Designing a minibinder for the UPF0102 protein DRJ01_14280

A phenylalanine on a helix marks the binding site on DRJ01_14280, a UPF0102 protein from Bacteroidota. Nearby lie an isoleucine, a tyrosine-bearing strand and several lysines. Every structure and binding outcome here comes from computer prediction, with no laboratory measurement.

Target sequence: MSENYDFGKKGEEIAQTFLKQKGYSILATNWHHRHKEVDIIAEKDNSLIIVEVKSRSNTIHELPQDAVTKKKQRFLIEAANAYVEKNNVDLEVQFDIITVVKHKDKYKVRHLKDAFYPIVK

Starting binder: MDEAALRRIIRAMEDEDGDIVATEEEIEAILRFARTEDPEEKRRAVERLDELARERERRRRRRR

Predicted structure:
Amino acid sequence: MSENYDFGKKGEEIAQTFLKQKGYSILATNWHHRHKEVDIIAEKDNSLIIVEVKSRSNTIHELPQDAVTKKKQRFLIEAANAYVEKNNVDLEVQFDIITVVKHKDKYKVRHLKDAFYPIVK
Amino acid sequence: MDEAALRRIIRAMEDEDGDIVATEEEIEAILRFARTEDPEEKRRAVERLDELARERERRRRRRR
């Protein structure tokens, strides 16, 4: 419970901090929808950005869930639609991934913009 | 002011692909800045970040 949670929480803090410094406005963190969470909802350049944060530390043999599975993509798309309707958002929606990898004493933070697209059908 | 200093320091951490590469000390100082609302604590975090940035620049120059 606490060990993986602690690094995952740190990864989310890192992602939020770097997004803010890159000009993103953080609209929500850990936004609950249908018993799951969206890690970060942000805004920049007239876009609503749904961000999934993935963290990995070389001191833990268990990796965070790697891929954004199709099931997770569907959840994020559904959550984005719910957020847009609830908050009357008139912005284009974009889905990003931020990865936070710690290897020994070094961190690498990668921001993958437009990581996947919603499928209309 | 403090935000501008942090932004410049983070930009120095970016590699050619736009990925951020940082030491644990740099990450911890950045998070300390982000977690506090106390102006004195923020100032000390920026001072630490400035120290680490100078160390990073010296290391780059010595390895070229």

The binder's first helix rests against the target's Phe18 and Gln21. A loop leads into a short strand that pairs with the target's Tyr107 and Val109, and a second helix follows. Substitutions are always in the binder, and each variant is built on and compared with the running best, initially the starting design.

1. The second helix takes valine in place of Ile27, alanine in place of Glu28 and glutamine in place of Leu31. On the target, Ile27 packs against Ile14, Phe18 and Tyr107, Glu28 pairs with Lys10, and Leu31 covers Lys10, Glu13 and Ile14. The predicted effect is negative. Val27 misses the target's Phe18, Ala28 loses the salt bridge, and Gln31 hydrogen-bonds to Glu13 but leaves Ile14. Thinner hydrophobic cover is a likely cause.

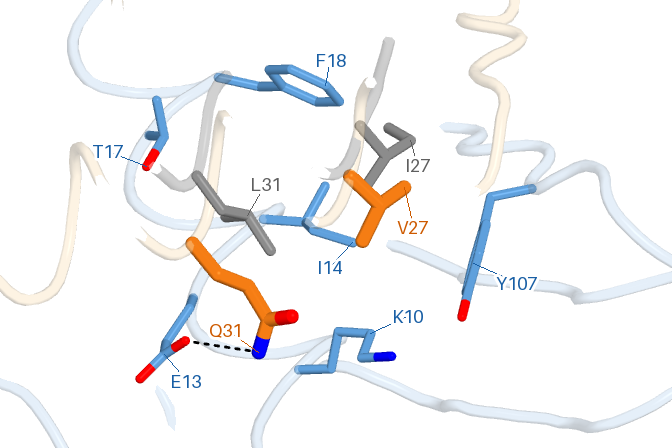
Valine at 27 and glutamine at 31 near the target's Ile14 and Phe18, with old side chains gray, new ones orange and target residues blue. Here and below, any dashes link polar atoms that lie close in one sampled model; some don't hold up in repeat predictions, and the text doesn't count them.

2. This variant has aspartate in place of Glu28, tyrosine in place of Leu31 and histidine in place of Arg35, which forms a salt bridge with the target's Glu13. The calculation disfavors it. Asp28 keeps its salt bridge, but His35 only grazes Glu13 and Tyr31 loses the target's Ile14. A flat ring may fit there less well than leucine.

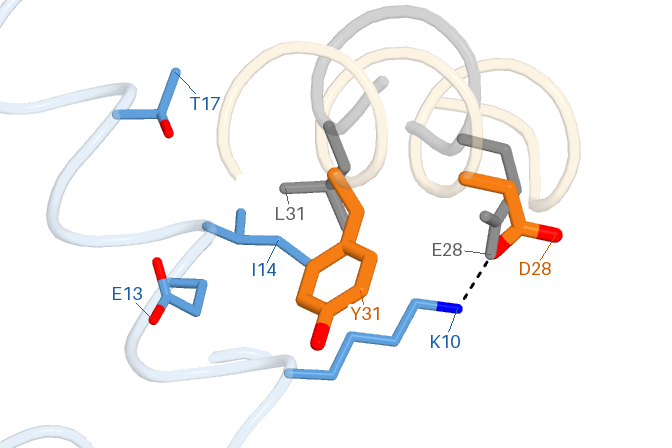
Tyrosine at 31 and aspartate at 28 beside the target's Lys10, Glu13 and Ile14.

3. Next come glycine in place of Ile20, tyrosine in place of Ile27 and aspartate in place of Glu28. Ile20, on the strand, touches the target's Phe18 and shares a backbone hydrogen bond with Val109. A large loss is predicted. Gly20 gives up both contacts, Tyr27 reaches the target's Val100 instead of Phe18, and Asp28 lacks a steady partner. Flexible glycine probably loosens the strand while Phe18 loses cover.

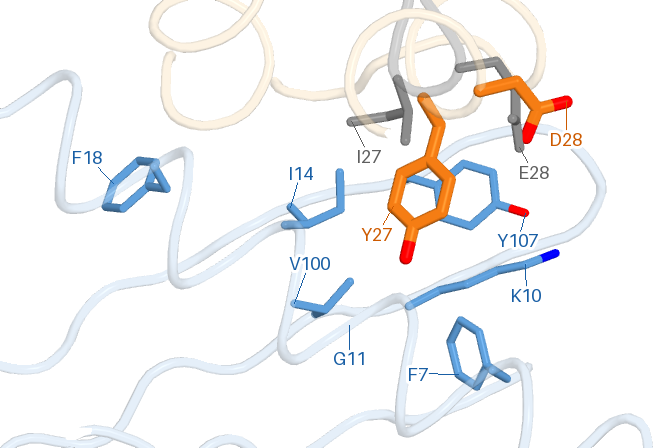
Tyrosine at 27 and aspartate at 28 with the target's Lys10, Ile14, Phe18, Val100 and Tyr107.

4. Here the binder has glycine in place of Asp19, arginine in place of Glu24 and leucine in place of Ala34. On the target, the loop's Asp19 pairs with Lys108 and Arg110, the second helix's Glu24 pairs with Lys102, and Ala34 brushes Thr17. The variant is predicted to impair binding greatly. Leu34 packs against Thr17, but Gly19 makes only faint contact and Arg24 brings positive charge close to the target's Lys102, where repulsion is likely.

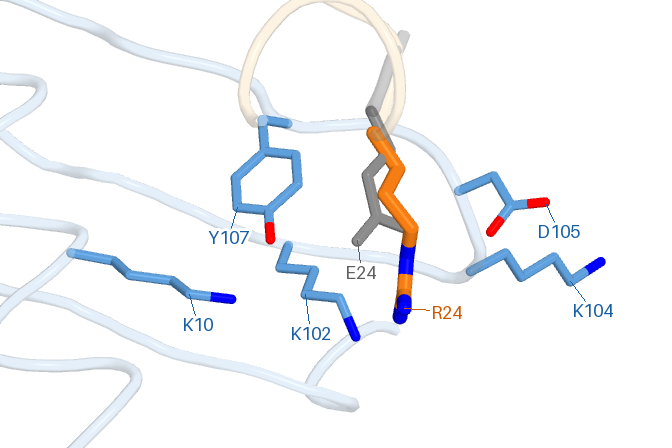
Arginine at 24 among the target's Lys102, Asp105 and Tyr107.

5. The second helix receives asparagine in place of Glu28, glutamine in place of Ala34 and methionine in place of Arg35, positions facing the target's Lys10, Thr17 and Glu13 respectively. Predicted binding is about unchanged. Asn28 hydrogen-bonds to Lys10, Gln34 and Met35 pack against their partners, and the binder's Glu24 picks up a salt bridge to Lys10. The original charge pairs appear replaceable.

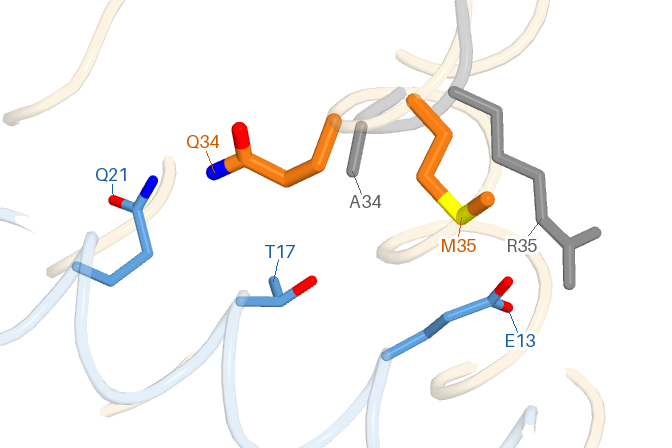
Glutamine at 34 and methionine at 35 by the target's Glu13 and Thr17.

6. The substitutions are glycine in place of Met1, asparagine in place of Val21 and methionine in place of Ile27. Met1 has no steady contact, the strand's Val21 skims the target's Tyr107 and Lys108, and Ile27 occupies the hydrophobic patch. The result is a predicted gain, and this becomes the running best. Met27 retains the target's Ile14, Phe18 and Tyr107, while Lys108 gains a hydrogen bond from the binder's Asn21 and a salt bridge from its Asp15. Either methionine's flexible fit or these polar contacts could be responsible.

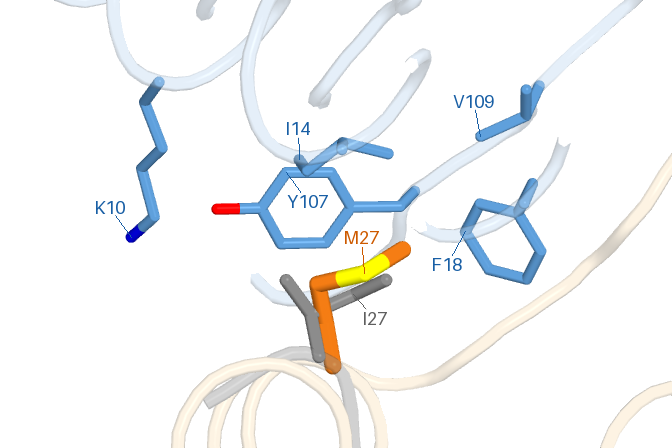
Methionine at 27 against the target's Ile14, Phe18 and Tyr107.

7. Now come threonine in place of Ile10, isoleucine in place of Thr23 and glutamine in place of Glu28. On the target, the first helix's Ile10 packs against Phe18 and Gln21, Thr23 skims the strand around Lys106, and Glu28 pairs with Lys10. The predicted effect is strongly negative. No reliable complex emerges to explain why, though small, polar threonine may cover Phe18 poorly.

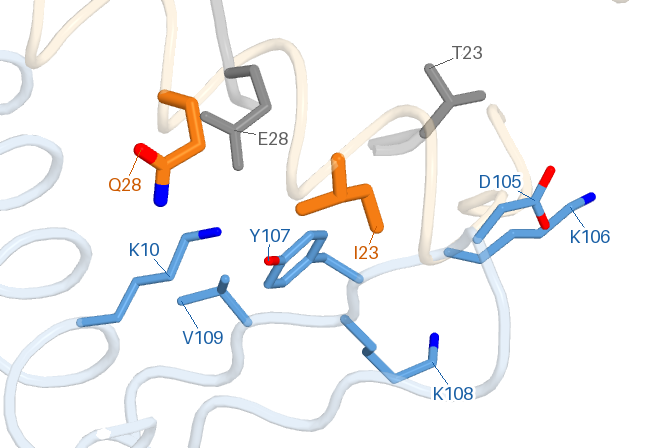
Isoleucine at 23 and glutamine at 28, overlaid on the earlier pose near the target's Lys10 and Lys106.

8. This variant carries tyrosine in place of Asp19, glutamate in place of Met27 and serine in place of Glu28, altering the partners of the target's Arg110, Phe18 and Lys10 respectively. The calculation strongly disfavors it. The binder cannot be placed with confidence. Burying a charge in the hydrophobic patch is a plausible cost, since it must shed its water.

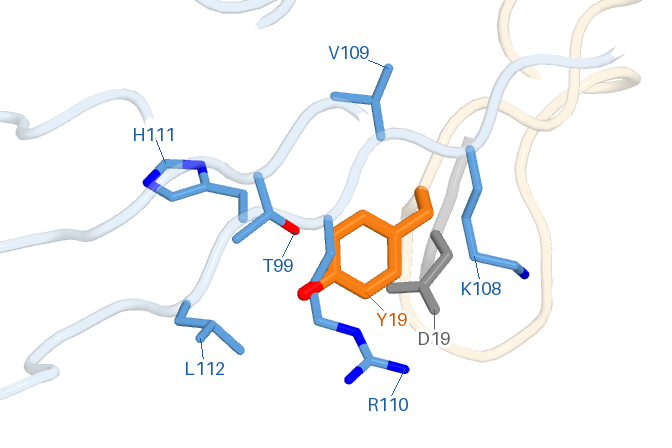
Tyrosine at 19, overlaid on the earlier pose by the target's Lys108 and Arg110.

9. The binder takes histidine in place of Thr23, leucine in place of Met27 and tyrosine in place of Arg35. The old residues respectively skim the target's strand, fill its hydrophobic patch and pair with its Glu13. A loss is predicted. On the target, His23 packs against Lys106, Leu27 keeps methionine's partners, and Tyr35 hydrogen-bonds to Gln16 and the Glu13 backbone. The binder's Asp15 and Asn21 release Lys108, but the contacts give no clear cause.

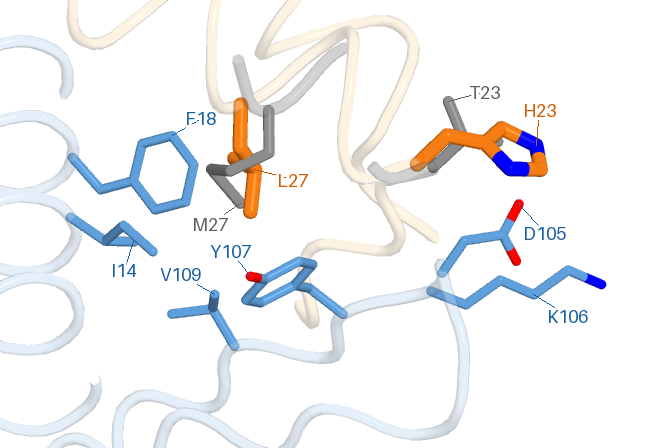
Leucine at 27 and histidine at 23 near the target's Phe18, Lys106 and Tyr107.

10. Next are histidine in place of Glu3, methionine in place of Thr23 and valine in place of Glu24. On the target, the first helix's Glu3 hydrogen-bonds to Gln21, Thr23 grazes the strand, and Glu24 engages Lys102, Asp105 and Tyr107. Binding is predicted to be severely impaired. No dependable pose is found, although valine's inability to pair with Lys102 may contribute.

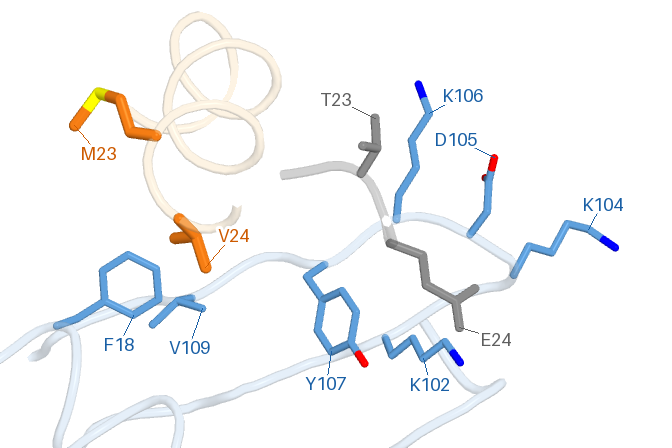
Valine at 24 and methionine at 23, overlaid on the earlier pose near the target's Lys102 and Tyr107.

11. This variant has aspartate in place of Glu14, arginine in place of Glu24 and arginine in place of Ala34. The old residues meet the target's Lys22, Lys102 and Thr17 respectively. The predicted loss is large. Asp14 keeps its salt bridge, Arg24 pairs with the target's Asp105, and Arg34 hydrogen-bonds to Gln16 and Thr17. Yet the arginines approach the target's Lys102 and Lys20, so repulsion probably outweighs the new bonds.

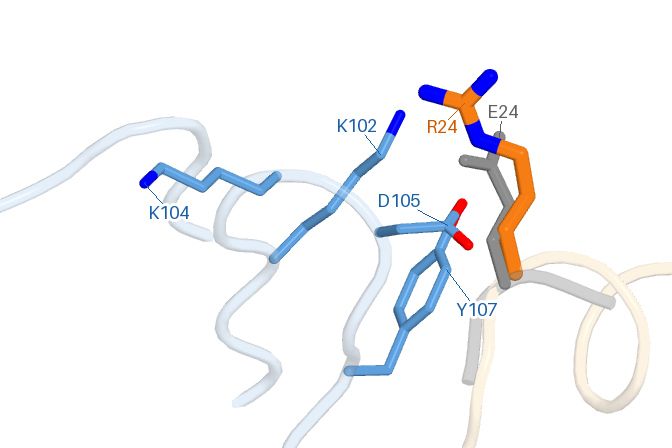
Arginine at 24 beside the target's Lys102 and Asp105.

12. The changes are serine in place of Glu3, isoleucine in place of Asp15 and proline in place of Ala22. On the target, Glu3 bonds to Gln21, Asp15 pairs with Lys108, and Ala22 makes a backbone hydrogen bond with Tyr107. The variant is heavily disfavored by the calculation. Ser3 and Ile15 make little contact, and the binder's Asp19 and Asn21 lose their bonds to Lys108. Pro22 retains a backbone bond, but its rigid ring and missing amide hydrogen may disturb strand pairing.

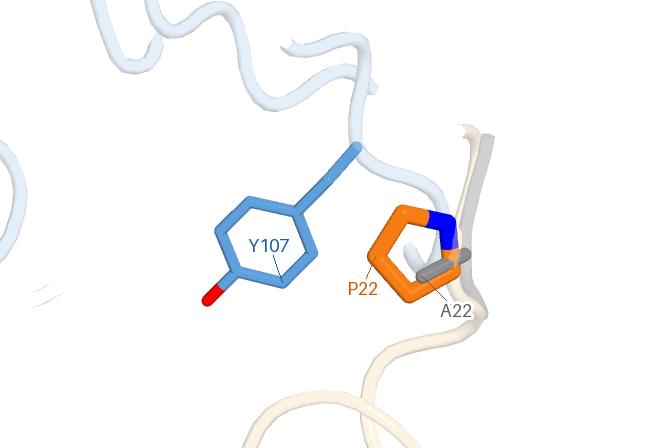
Proline at 22 next to the target's Tyr107.

13. Here the binder has valine in place of Ile10, leucine in place of Met27 and arginine in place of Ile30. All the old residues touch the target's Phe18. The predicted effect is sharply negative. Val10 only brushes the target's Gln21, Leu27 keeps Ile14 and Tyr107, and Arg30 hydrogen-bonds to Gln21. None packs against Phe18, which likely explains much of the drop.

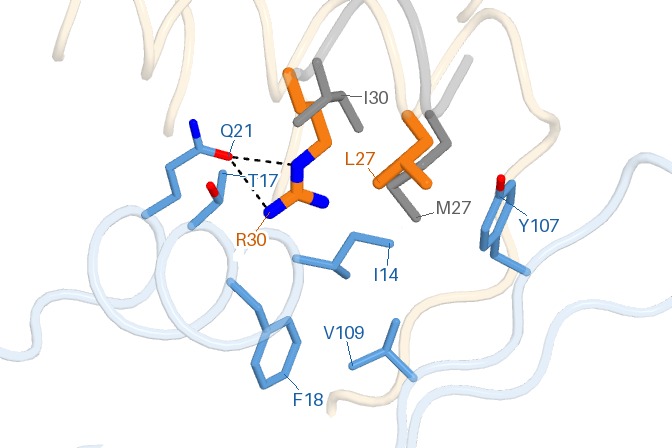
Leucine at 27 and arginine at 30 around the target's Phe18 and Gln21.

14. Next come glycine in place of Ala22, aspartate in place of Thr23 and lysine in place of Met27. Each old residue lies against or near the target's Tyr107. A large loss is predicted. The model finds no convincing placement, perhaps because glycine slackens the strand while lysine puts charge in the hydrophobic patch.

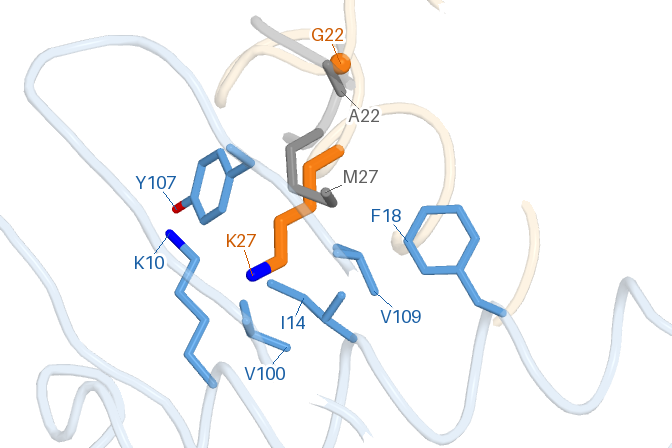
Lysine at 27 and glycine at 22, overlaid on the earlier pose near the target's Phe18 and Tyr107.

15. This variant carries isoleucine in place of Leu6, leucine in place of Ile9 and glutamine in place of Arg64. Only Leu6, in the first helix, has a steady contact, with the target's Gln21. It is predicted to improve binding and becomes the running best. Ile6 keeps that contact, the binder's Met13 now packs against the target's Phe18, and Ala34 leaves Thr17. The helix may have settled differently, though no single substitution can be credited.

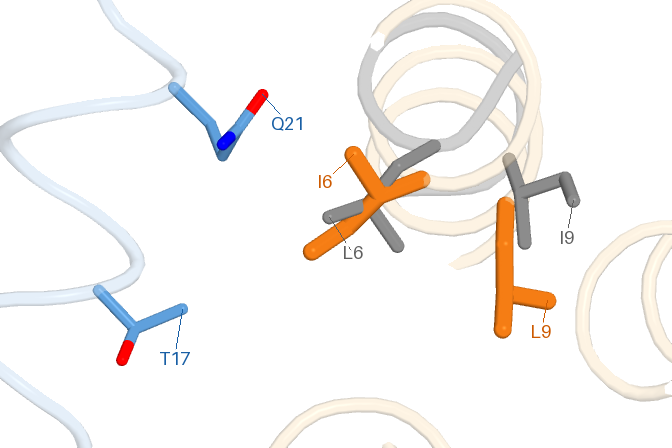
Isoleucine at 6 and leucine at 9 with the target's Thr17 and Gln21.

16. The binder receives aspartate in place of Glu14, tyrosine in place of Asp15 and histidine in place of Leu31. The old residues contact the target's Lys22, Lys108 and Ile14 respectively. The calculation strongly disfavors the variant. Without a trustworthy pose the cause is uncertain, but a polar ring at 31 may suit the target's Ile14 poorly.

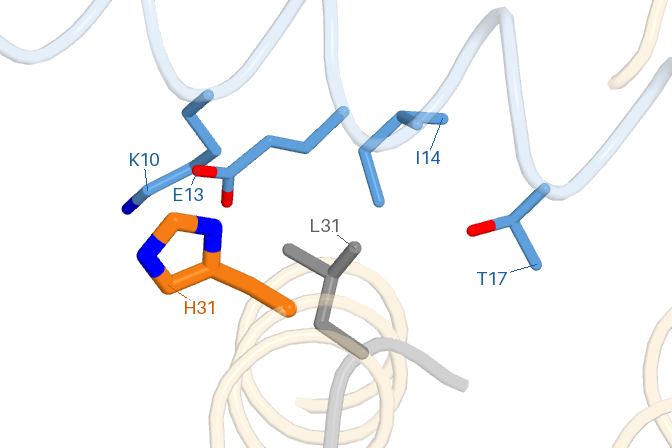
Histidine at 31 shown with the target's Lys10, Glu13 and Ile14.

17. The substitutions are glutamate in place of Asp19, histidine in place of Thr23 and methionine in place of Leu31. On the target, Asp19 pairs with Lys108 and Arg110, Thr23 skims the strand, and Leu31 covers Lys10, Glu13 and Ile14. The predicted effect is roughly neutral, so the running best stays. Glu19 keeps its partners through packing rather than salt bridges, His23 makes slight contact, and Met31 covers the target's Glu13, Ile14 and Thr17. Preserved packing may be enough.

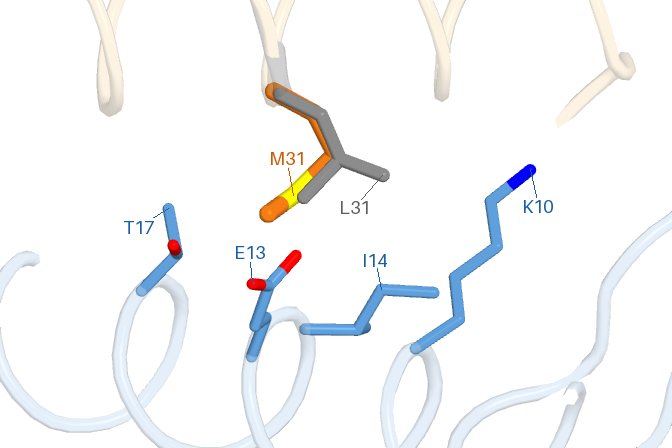
Methionine at 31 against the target's Glu13, Ile14 and Thr17.

The best design overall is variant 15, which also carries the substitutions of variant 6. It has a confidently modelled interface and is predicted to bind better than the starting design.

Final binder: GDEAAIRRLIRAMEDEDGDINATEEEMEAILRFARTEDPEEKRRAVERLDELARERERRRRRRQ

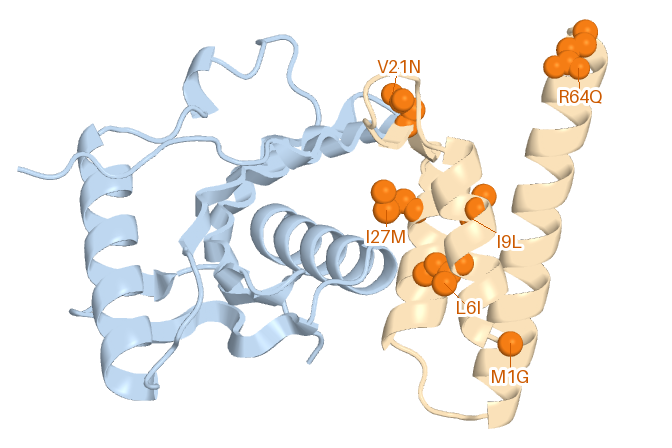
The final complex, with the target pale blue, the binder pale orange and side chains that differ from the start as orange spheres.

Because substitutions came in groups, preferences at single positions are inferences. The predictions favor hydrophobic cover for the target's Phe18, Ile14 and Tyr107, supplied by the binder's Ile10, Met13, Ile20, Met27, Ile30 and leucine or methionine at 31. They also favor an intact binder strand at 20 to 22, paired with the target's Tyr107 and Val109.

Around this core, the predictions favor glutamate at binder position 24, facing the target's Lys102, and acidic or polar groups at 15, 19 and 21, facing Lys108 and Arg110. Positions 28 and 35 appear more tolerant. They disfavor shrinking or charging the hydrophobic core, putting glycine or proline in the strand, and placing arginine near the target's lysines.